The starting design is a 67-residue helical minibinder that lies across strands and loops of a fungal enzyme, 3-methyl-2-oxobutanoate hydroxymethyltransferase. All structures and binding outcomes here are computed, with no experiments behind them.

Target sequence: MLTAHDFPSASVADAAGMEMILVGDSLAMVALGMSDTSEVTLDEMIVHCRSVSRATQSAFTIGDLPMGSYEVSLEQALASAIRIIKEGRMQGVKLEGGKEMAPTIQKITTAGIPVVAHIGLTPQRQNALGGFRVQGKSKASAFRLLEDALSVQSAGAFMVVLEAVPPEVAQWVTSKLSIPTIGIGAGEGCSGQVLVQVDMSGNYPPGRFLPKFVKRYGDVWSESFKAIRQYRDEVKSRSYPAKEHTYPMSKEGLANFQEAVSQISRDDRNEEPQ

Starting binder: MSEDFRRNWRELAAAATPEERAEIARLIFEHGRSGLFELLALNEAAGDSSESILSLVERARRRMRAR

The predicted pose of the binder on its target:
């Protein structure tokens, strides 16, 4: 699984053979420049989901339900999920929460909408978790994580994301579930992995903090910077545009144009009241 | 295509046991929507045969791996 947030990022992910594409609420920060994921609205998520949908041919697509779109009632959650599917053209939804969200997940799955659950570190709930902390380090918290995993599976989730969980705990949870686990900061023992595309591809300005679990595979920002700088320099030096980037007039058209321009200049100088 | 996907998913999910649903999820996880479409094609070709959803998933998985 890999995130994408628009047509170009989804086109690359799909062409590269990613099996699943997530329109993650991380786009609030990495595409929209917001301070955290809690700022993005359902309407904004739907715009990005539609853009991603146009680019995907093979990948199974999941849209994130943003904070505030599913917590008020079961009916709100289902309505928001339906909007992601019908308006956003996604094939499933993702939401955060464990056992406490099992009724909400069940409401959505009973309507025939695939749900990816997300447990462990839940970014939309970072204040309740005491910030960005590794989840499941104690015996008690590891057992609560397993209880959450089993509860979301029983509610009908077809996959579950495990974020920021010790690798031994994630492997154990994976062994107890029938459905796949998708790790992010959870070690190799999960069924698969997810990362934010701009993080793993290096598509961010210098100085961006990356979580420990991110491996950087490229330097898209620097390549873009170099291209833009060269373009700017060539415009200023007039190296761009070259003749091949123009639509010249025919010889006849140019001659007619030049004569007309000369006549206008003569008429302007000789214009008199009559 | 969205309407066909939702109708086909609902029908398949309604007929599937929890174990079968988990295997369908694994097929999608392994091969994306192409895996699901292969499964749906095999299910339609099977018609009213007694072939199980687990058997269809395994056949779809083998066909996806052969590509």
């Amino acid at each position: 699984m890999l995130t994408a947030h628009d047509f170009p990022s989804a086109s690359v992910a799909d062409a590269a053979g990613m099996e699943m594409i997530l329109v993650g609420d991380s786009l609030a920060m990495v595409a929209l420049g917001m301070s955290d994921t809690s700022e993005v609205t359902l309407d904004e998520m739907i715009v990005h989901c539609r853009s991603v949908s146009r680019a995907t041919q093979s990948a199974f697509t999941i849209g994130d339900l943003p904070m505030g779109s599913y917590e008020v009632s079961l009916e709100q959650a289902l309505a928001s999920a339906i909007r992601i599917i019908k308006e956003g053209r996604m094939q499933g939804v993702k939401l955060e929460g464990g056992k406490e969200m099992a009724p909400t997940i069940q409401k959505i799955t009973t309507a025939g909408i695939p749900v990816v659950a997300h447990i462990g570190l839940t970014p939309q709930r970072q204040n309740a978790l005491g910030g960005f902390r590794v989840q499941g380090k104690s015996k008690a918290s590891a057992f609560r994580l397993l209880e959450d995993a089993l509860s979301v599976q029983s509610a009908g989730a077809f996959m579950v994301v495990l974020e920021a969980v010790p690798p031994e705990v994630a492997q154990w949870v994976t062994s107890k579930l029938s459905i796949p686990t998708i790790g992010i900061g959870a070690g190799e023992g999960c069924s698969g992995q997810v990362l934010v595309q701009v993080d793993m591809s290096g598509n961010y300005p210098p100085g961006r903090f990356l979580p420990k679990f991110v491996k950087r595979y490229g330097d898209v920002w620097s390549e873009s910077f170099k291209a833009i700088r060269q373009y700017r320099d060539e415009v200023k030096s007039r190296s761009y545009p070259a003749k091949e980037h123009t639509y010249p007039m025919s010889k006849e058209g140019l001659a007619n144009f030049q004569e007309a321009v000369s006549q206008i200049s003569r008429d302007d100088r000789n214009e008199e009241p009559q | 295509m969205s309407e066909d996907f939702r109708r086909n998913w609902r029908e398949l999910a309604a007929a599937a046991t929890p174990e079968e649903r988990a295997e369908i999820a694994r097929l999608i996880f392994e091969h994306g929507r192409s895996g699901l479409f292969e499964l749906l094609a095999l299910n339609e070709a099977a018609g009213d045969s007694s072939e199980s959803i687990l058997s269809l998933v395994e056949r779809a998985r083998r066909r996806m791996r052969a590509r």

On the binder's first helix, Phe5 rests against target Phe60 and Gln91, and Trp9 against Gly112 and Pro114. The second helix sets Ala25, Ile28 and Phe29 on a largely hydrophobic patch that includes target Phe158, Met159 and Pro180. From the third helix, Arg33 reaches the target's Thr56–Ala59 loop. Each variant makes one or more swaps in the best binder so far, called the reference, and is compared with it.

Variant p.Ala25Gly/p.Phe29Leu gets a predicted verdict of a loss. Glycine gives up the methyl group that leaned on target Phe158, while leucine keeps target Ile182 and Ser191 but loses Met159, Pro180 and Gly192. Thinner packing or a more flexible helix could be responsible, and this pair cannot tell us which swap matters.

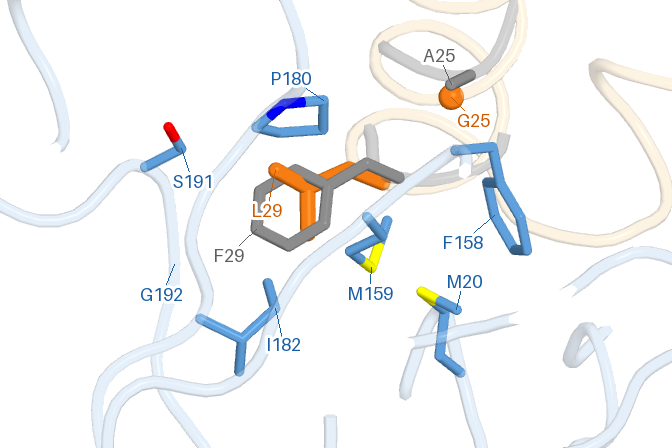
Swaps p.Ala25Gly/p.Phe29Leu near target Phe158, Met159, Pro180 and Ile182, with old side chains gray, new ones orange and target residues blue. Dashes in these pictures mark polar contacts in a single prediction; a bond that most other predictions lack is treated as absent in the text.

With p.Arg33Pro in place, predicted binding falls sharply. Arg33 hydrogen-bonds to target Thr56 and the backbone of Ala59, and its own backbone pairs with that of Ser58. Proline has neither a long polar side chain nor a backbone NH, which may be why this binder cannot be placed reliably on the target.

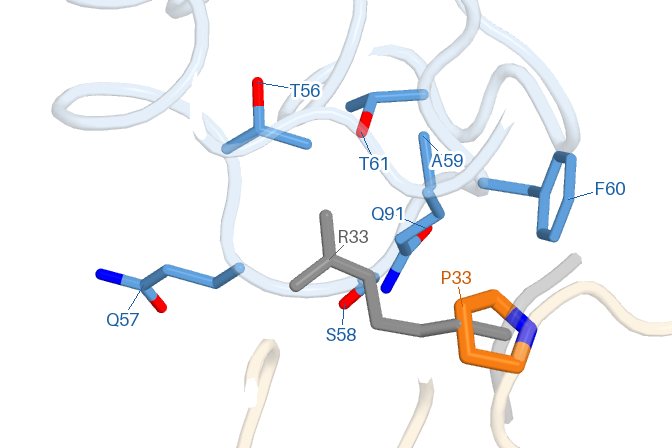
Swap p.Arg33Pro beside target Thr56, Ser58 and Ala59.

Provided p.Glu3Tyr is present, the binder's hold is expected to stay about the same. Glu3, early in the first helix, only grazes target Lys86, and tyrosine finds no lasting partner. The position appears peripheral, and the swap is not kept.

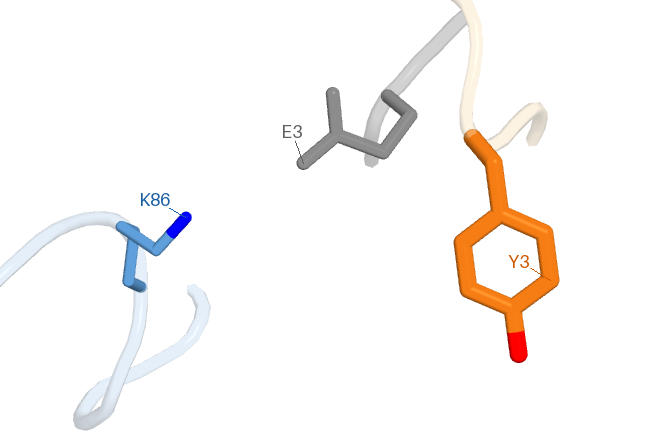
Swap p.Glu3Tyr near target Lys86.

The p.Ala22Met/p.Arg33Leu variant is predicted to be far less able to bind. It has no dependable modelled pose. Methionine adds bulk where Ala22 met target Ser178, and leucine cannot reproduce arginine's side-chain hydrogen bonds to the loop, so either swap could contribute.

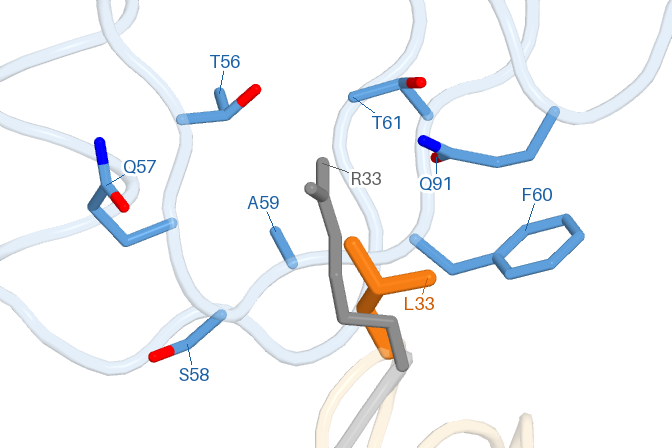
Swap p.Arg33Leu beside the target's Thr56–Ala59 loop and Gln91.

The computed effect of p.Ala13Tyr/p.Phe37Arg on binding is favorable. Neither original residue had a steady contact. Now Tyr13 extends from the first helix onto target Gly112, Pro114 and Phe158, while Arg37 on the third hydrogen-bonds to the backbone of target Gln57. Both the ring's packing and the new bond plausibly help, and the pair enters the reference together.

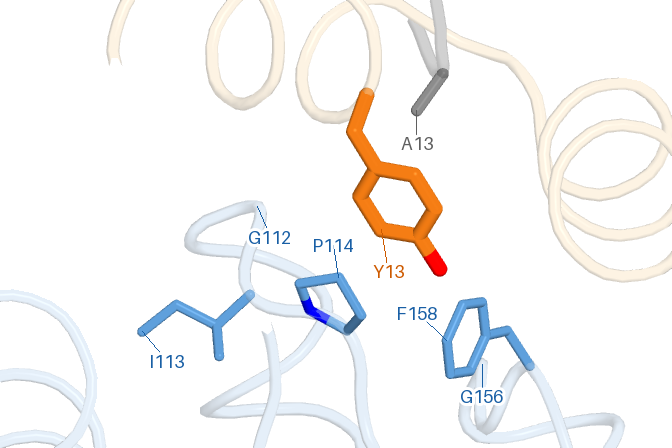
Swap p.Ala13Tyr with target Gly112, Pro114 and Phe158.

Variant p.Arg6Gly is classed as roughly neutral for predicted affinity. It removes a first-helix positive charge close to target Arg89, but glycine makes no contact of its own, and binder Glu3 loses its salt bridge to Arg89. The relief and the losses may cancel. The reference keeps Arg6.

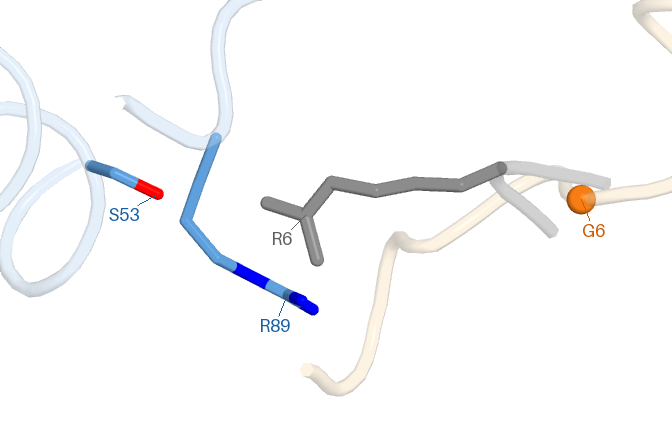
Swap p.Arg6Gly near target Ser53 and Arg89.

For p.Phe29Leu alone, the predicted verdict is a gain. Leucine lets go of target Met159 and Gly192, keeps Pro180 and Ser191, and picks up Ile182. Binder Ala22 and Ala25 also gain contact with target Ile179 and Pro180, respectively, suggesting that the smaller side chain lets the second helix settle better. This becomes the reference. It also casts suspicion on Gly25 in the earlier pair, although that binder lacked Tyr13 and Arg37.

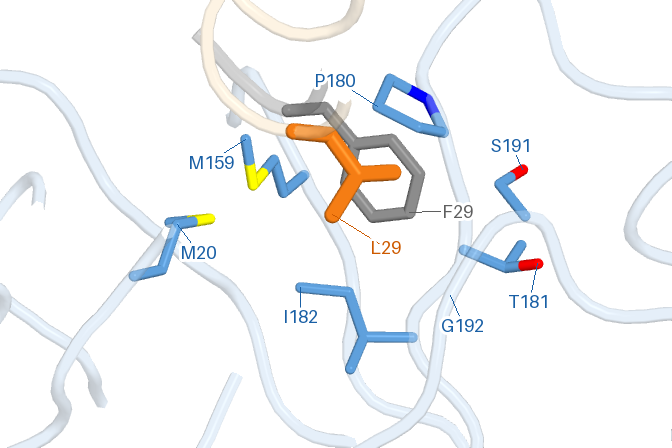
Swap p.Phe29Leu among target Met159, Pro180, Ile182 and Ser191.

With p.Arg6Glu in place, modelled binding rises. The like-charge encounter with target Arg89 disappears, and glutamate hydrogen-bonds to target Gln91. Binder Trp9 now touches Gln91 too, and binder Arg10 bonds to the backbone of target Met90. Since glycine brought no gain here, the new polar contacts probably matter beyond simply removing the positive charge. Glu6 joins the reference.

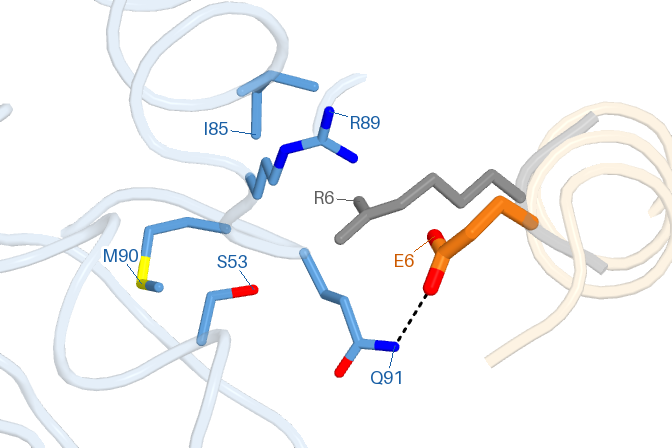
Swap p.Arg6Glu near target Arg89, Met90 and Gln91.

Given p.Arg10Ser/p.Tyr13Val, the binder's hold is predicted to loosen greatly. Serine loses the bond to the backbone of target Met90, and valine loses the ring's contact with target Pro114 and Phe158. Binder Glu6 and Trp9 shed contacts as well, so shortening both side chains seems to unseat much of the first helix.

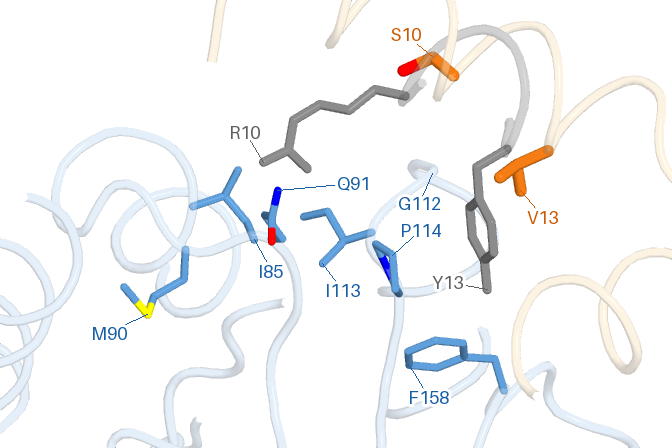
Swaps p.Arg10Ser/p.Tyr13Val with target Met90, Pro114 and Phe158.

The p.Glu30Trp/p.Arg33Glu variant is expected to be much less able to bind. Binder position 30 only brushes target Glu19 with either side chain. Glu33 keeps the bonds to target Ser58 and Gln91 but loses those to the backbone of Thr56 and Ala59. That loss is the likelier cause, since glutamate cannot donate hydrogen bonds to carbonyls as arginine does, though the swaps are not tested separately.

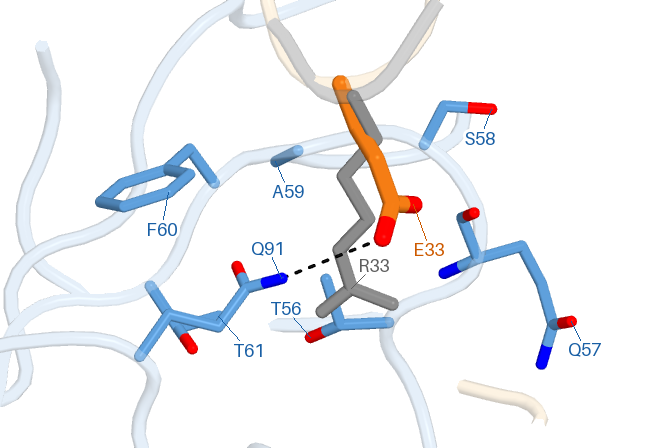
Swap p.Arg33Glu with target Thr56, Ser58, Ala59 and Gln91.

The computed effect of p.Tyr13Ala/p.Ala25Thr is strongly unfavorable. Alanine at 13 no longer reaches target Pro114 and Phe158. Threonine at 25 retains target Phe158 and Pro180 but loses Met159, and its branched side chain generally suits helices less well. The missing ring is a reasonable suspect, but the threonine may share the blame.

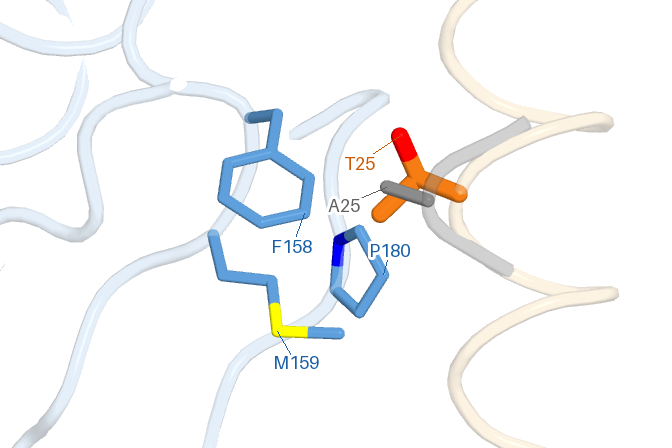
Swap p.Ala25Thr against target Phe158, Met159 and Pro180.

Variant p.Leu36Phe is classed as sharply reducing predicted affinity. Both side chains meet target Phe60 from the third helix, so the local contact does not explain the drop. Elsewhere, binder Tyr13 gains contacts while Glu6, Trp9 and Arg10 lose their links to target Gln91 or Met90. The larger ring may shift how the whole binder sits.

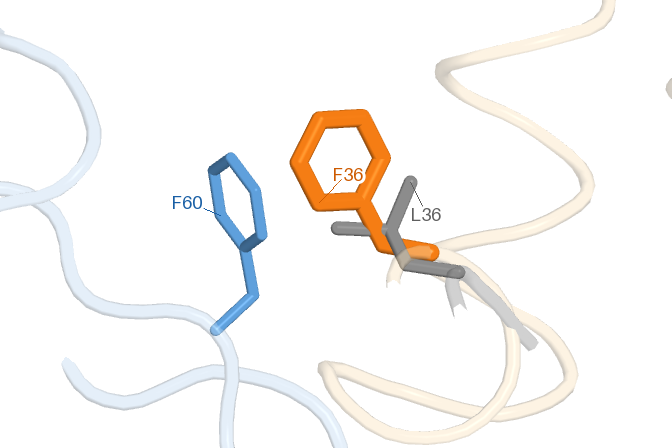
Swap p.Leu36Phe beside target Phe60.

For p.Trp9Asn/p.Arg21Thr, the predicted verdict is a heavy loss. Tryptophan spans target Phe60, Gln91 and Pro114, whereas the small, polar asparagine makes no stable contact. On the second helix, Thr21 trades arginine's bond to the backbone of target Thr109 for contact with Phe158. Both the lost aromatic surface and the lost bond may count.

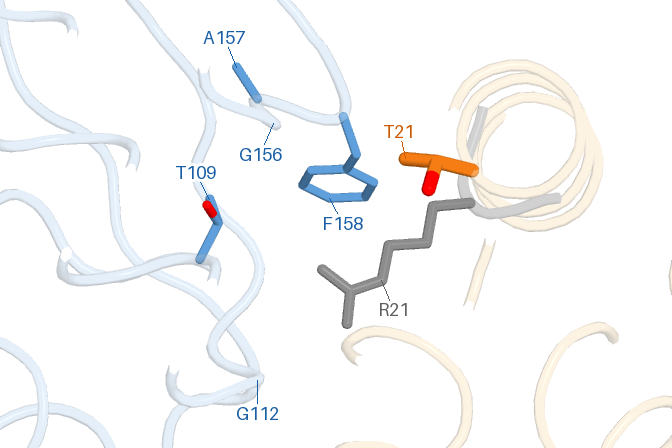
Swap p.Arg21Thr near target Thr109 and Phe158.

With p.Ala25Tyr in place, predicted binding falls steeply, and no trustworthy pose emerges. Alanine's methyl group nestles against target Phe158, Met159 and Pro180, where there is probably no room for a tyrosine ring.

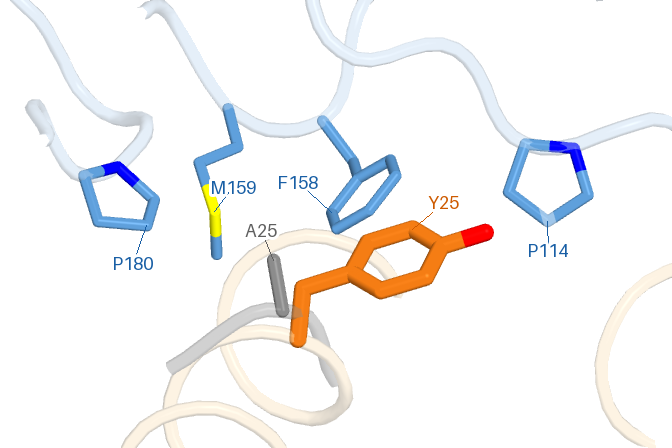
Swap p.Ala25Tyr with target Pro114, Phe158, Met159 and Pro180.

Provided p.Trp9Tyr is present, the binder's hold is expected to loosen. Tyrosine still covers target Phe60 and Pro114 but misses Gln91, and binder Arg10 and Arg21 lose their bonds to the target backbone. The smaller ring seems to do only part of tryptophan's job, and the reference stands.

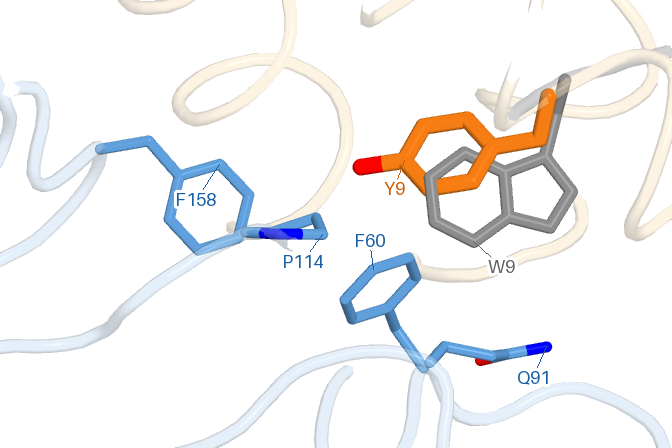
Swap p.Trp9Tyr against target Phe60, Gln91 and Pro114.

The best design overall carries p.Arg6Glu/p.Ala13Tyr/p.Phe29Leu/p.Phe37Arg. Its interface is modelled with confidence, and it is predicted to bind far better than the start.

Final binder: MSEDFERNWRELYAAATPEERAEIARLILEHGRSGLRELLALNEAAGDSSESILSLVERARRRMRAR

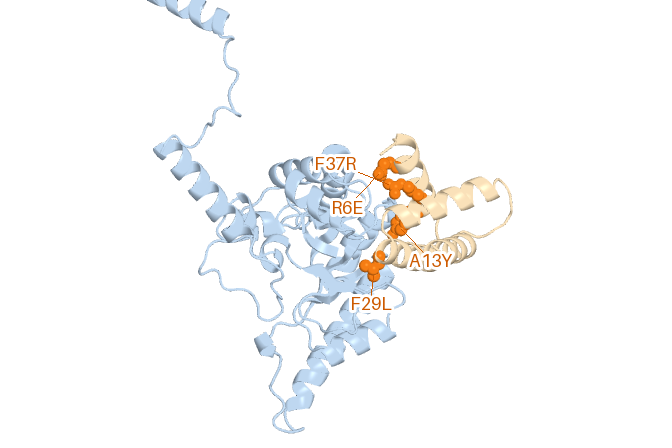
The final complex, with the target pale blue, the binder pale orange and the side chains that differ from the start as orange spheres.

Against this target, the predictions favor a closely fitted hydrophobic center bordered by hydrogen bonds. On the binder's first helix, that means large aromatics, Trp9 and Tyr13, over target Phe60, Pro114 and Phe158. The other helices do best with modest nonpolar side chains: Ala25 against target Phe158, Met159 and Pro180, Leu29 near Ile182, and Leu36 on Phe60, alongside the untested Ile28.

Around that center, the favored binder offers arginines to the target's backbone, above all Arg33 at the Thr56–Ala59 loop. Arg10, Arg21 and Arg37 make similar bonds, though none is tested alone, and Glu6 suits the spot by target Arg89 and Gln91. The predictions argue against replacing Arg33, shrinking the aromatics at 9 and 13, or putting bulky rings at 25 and 36.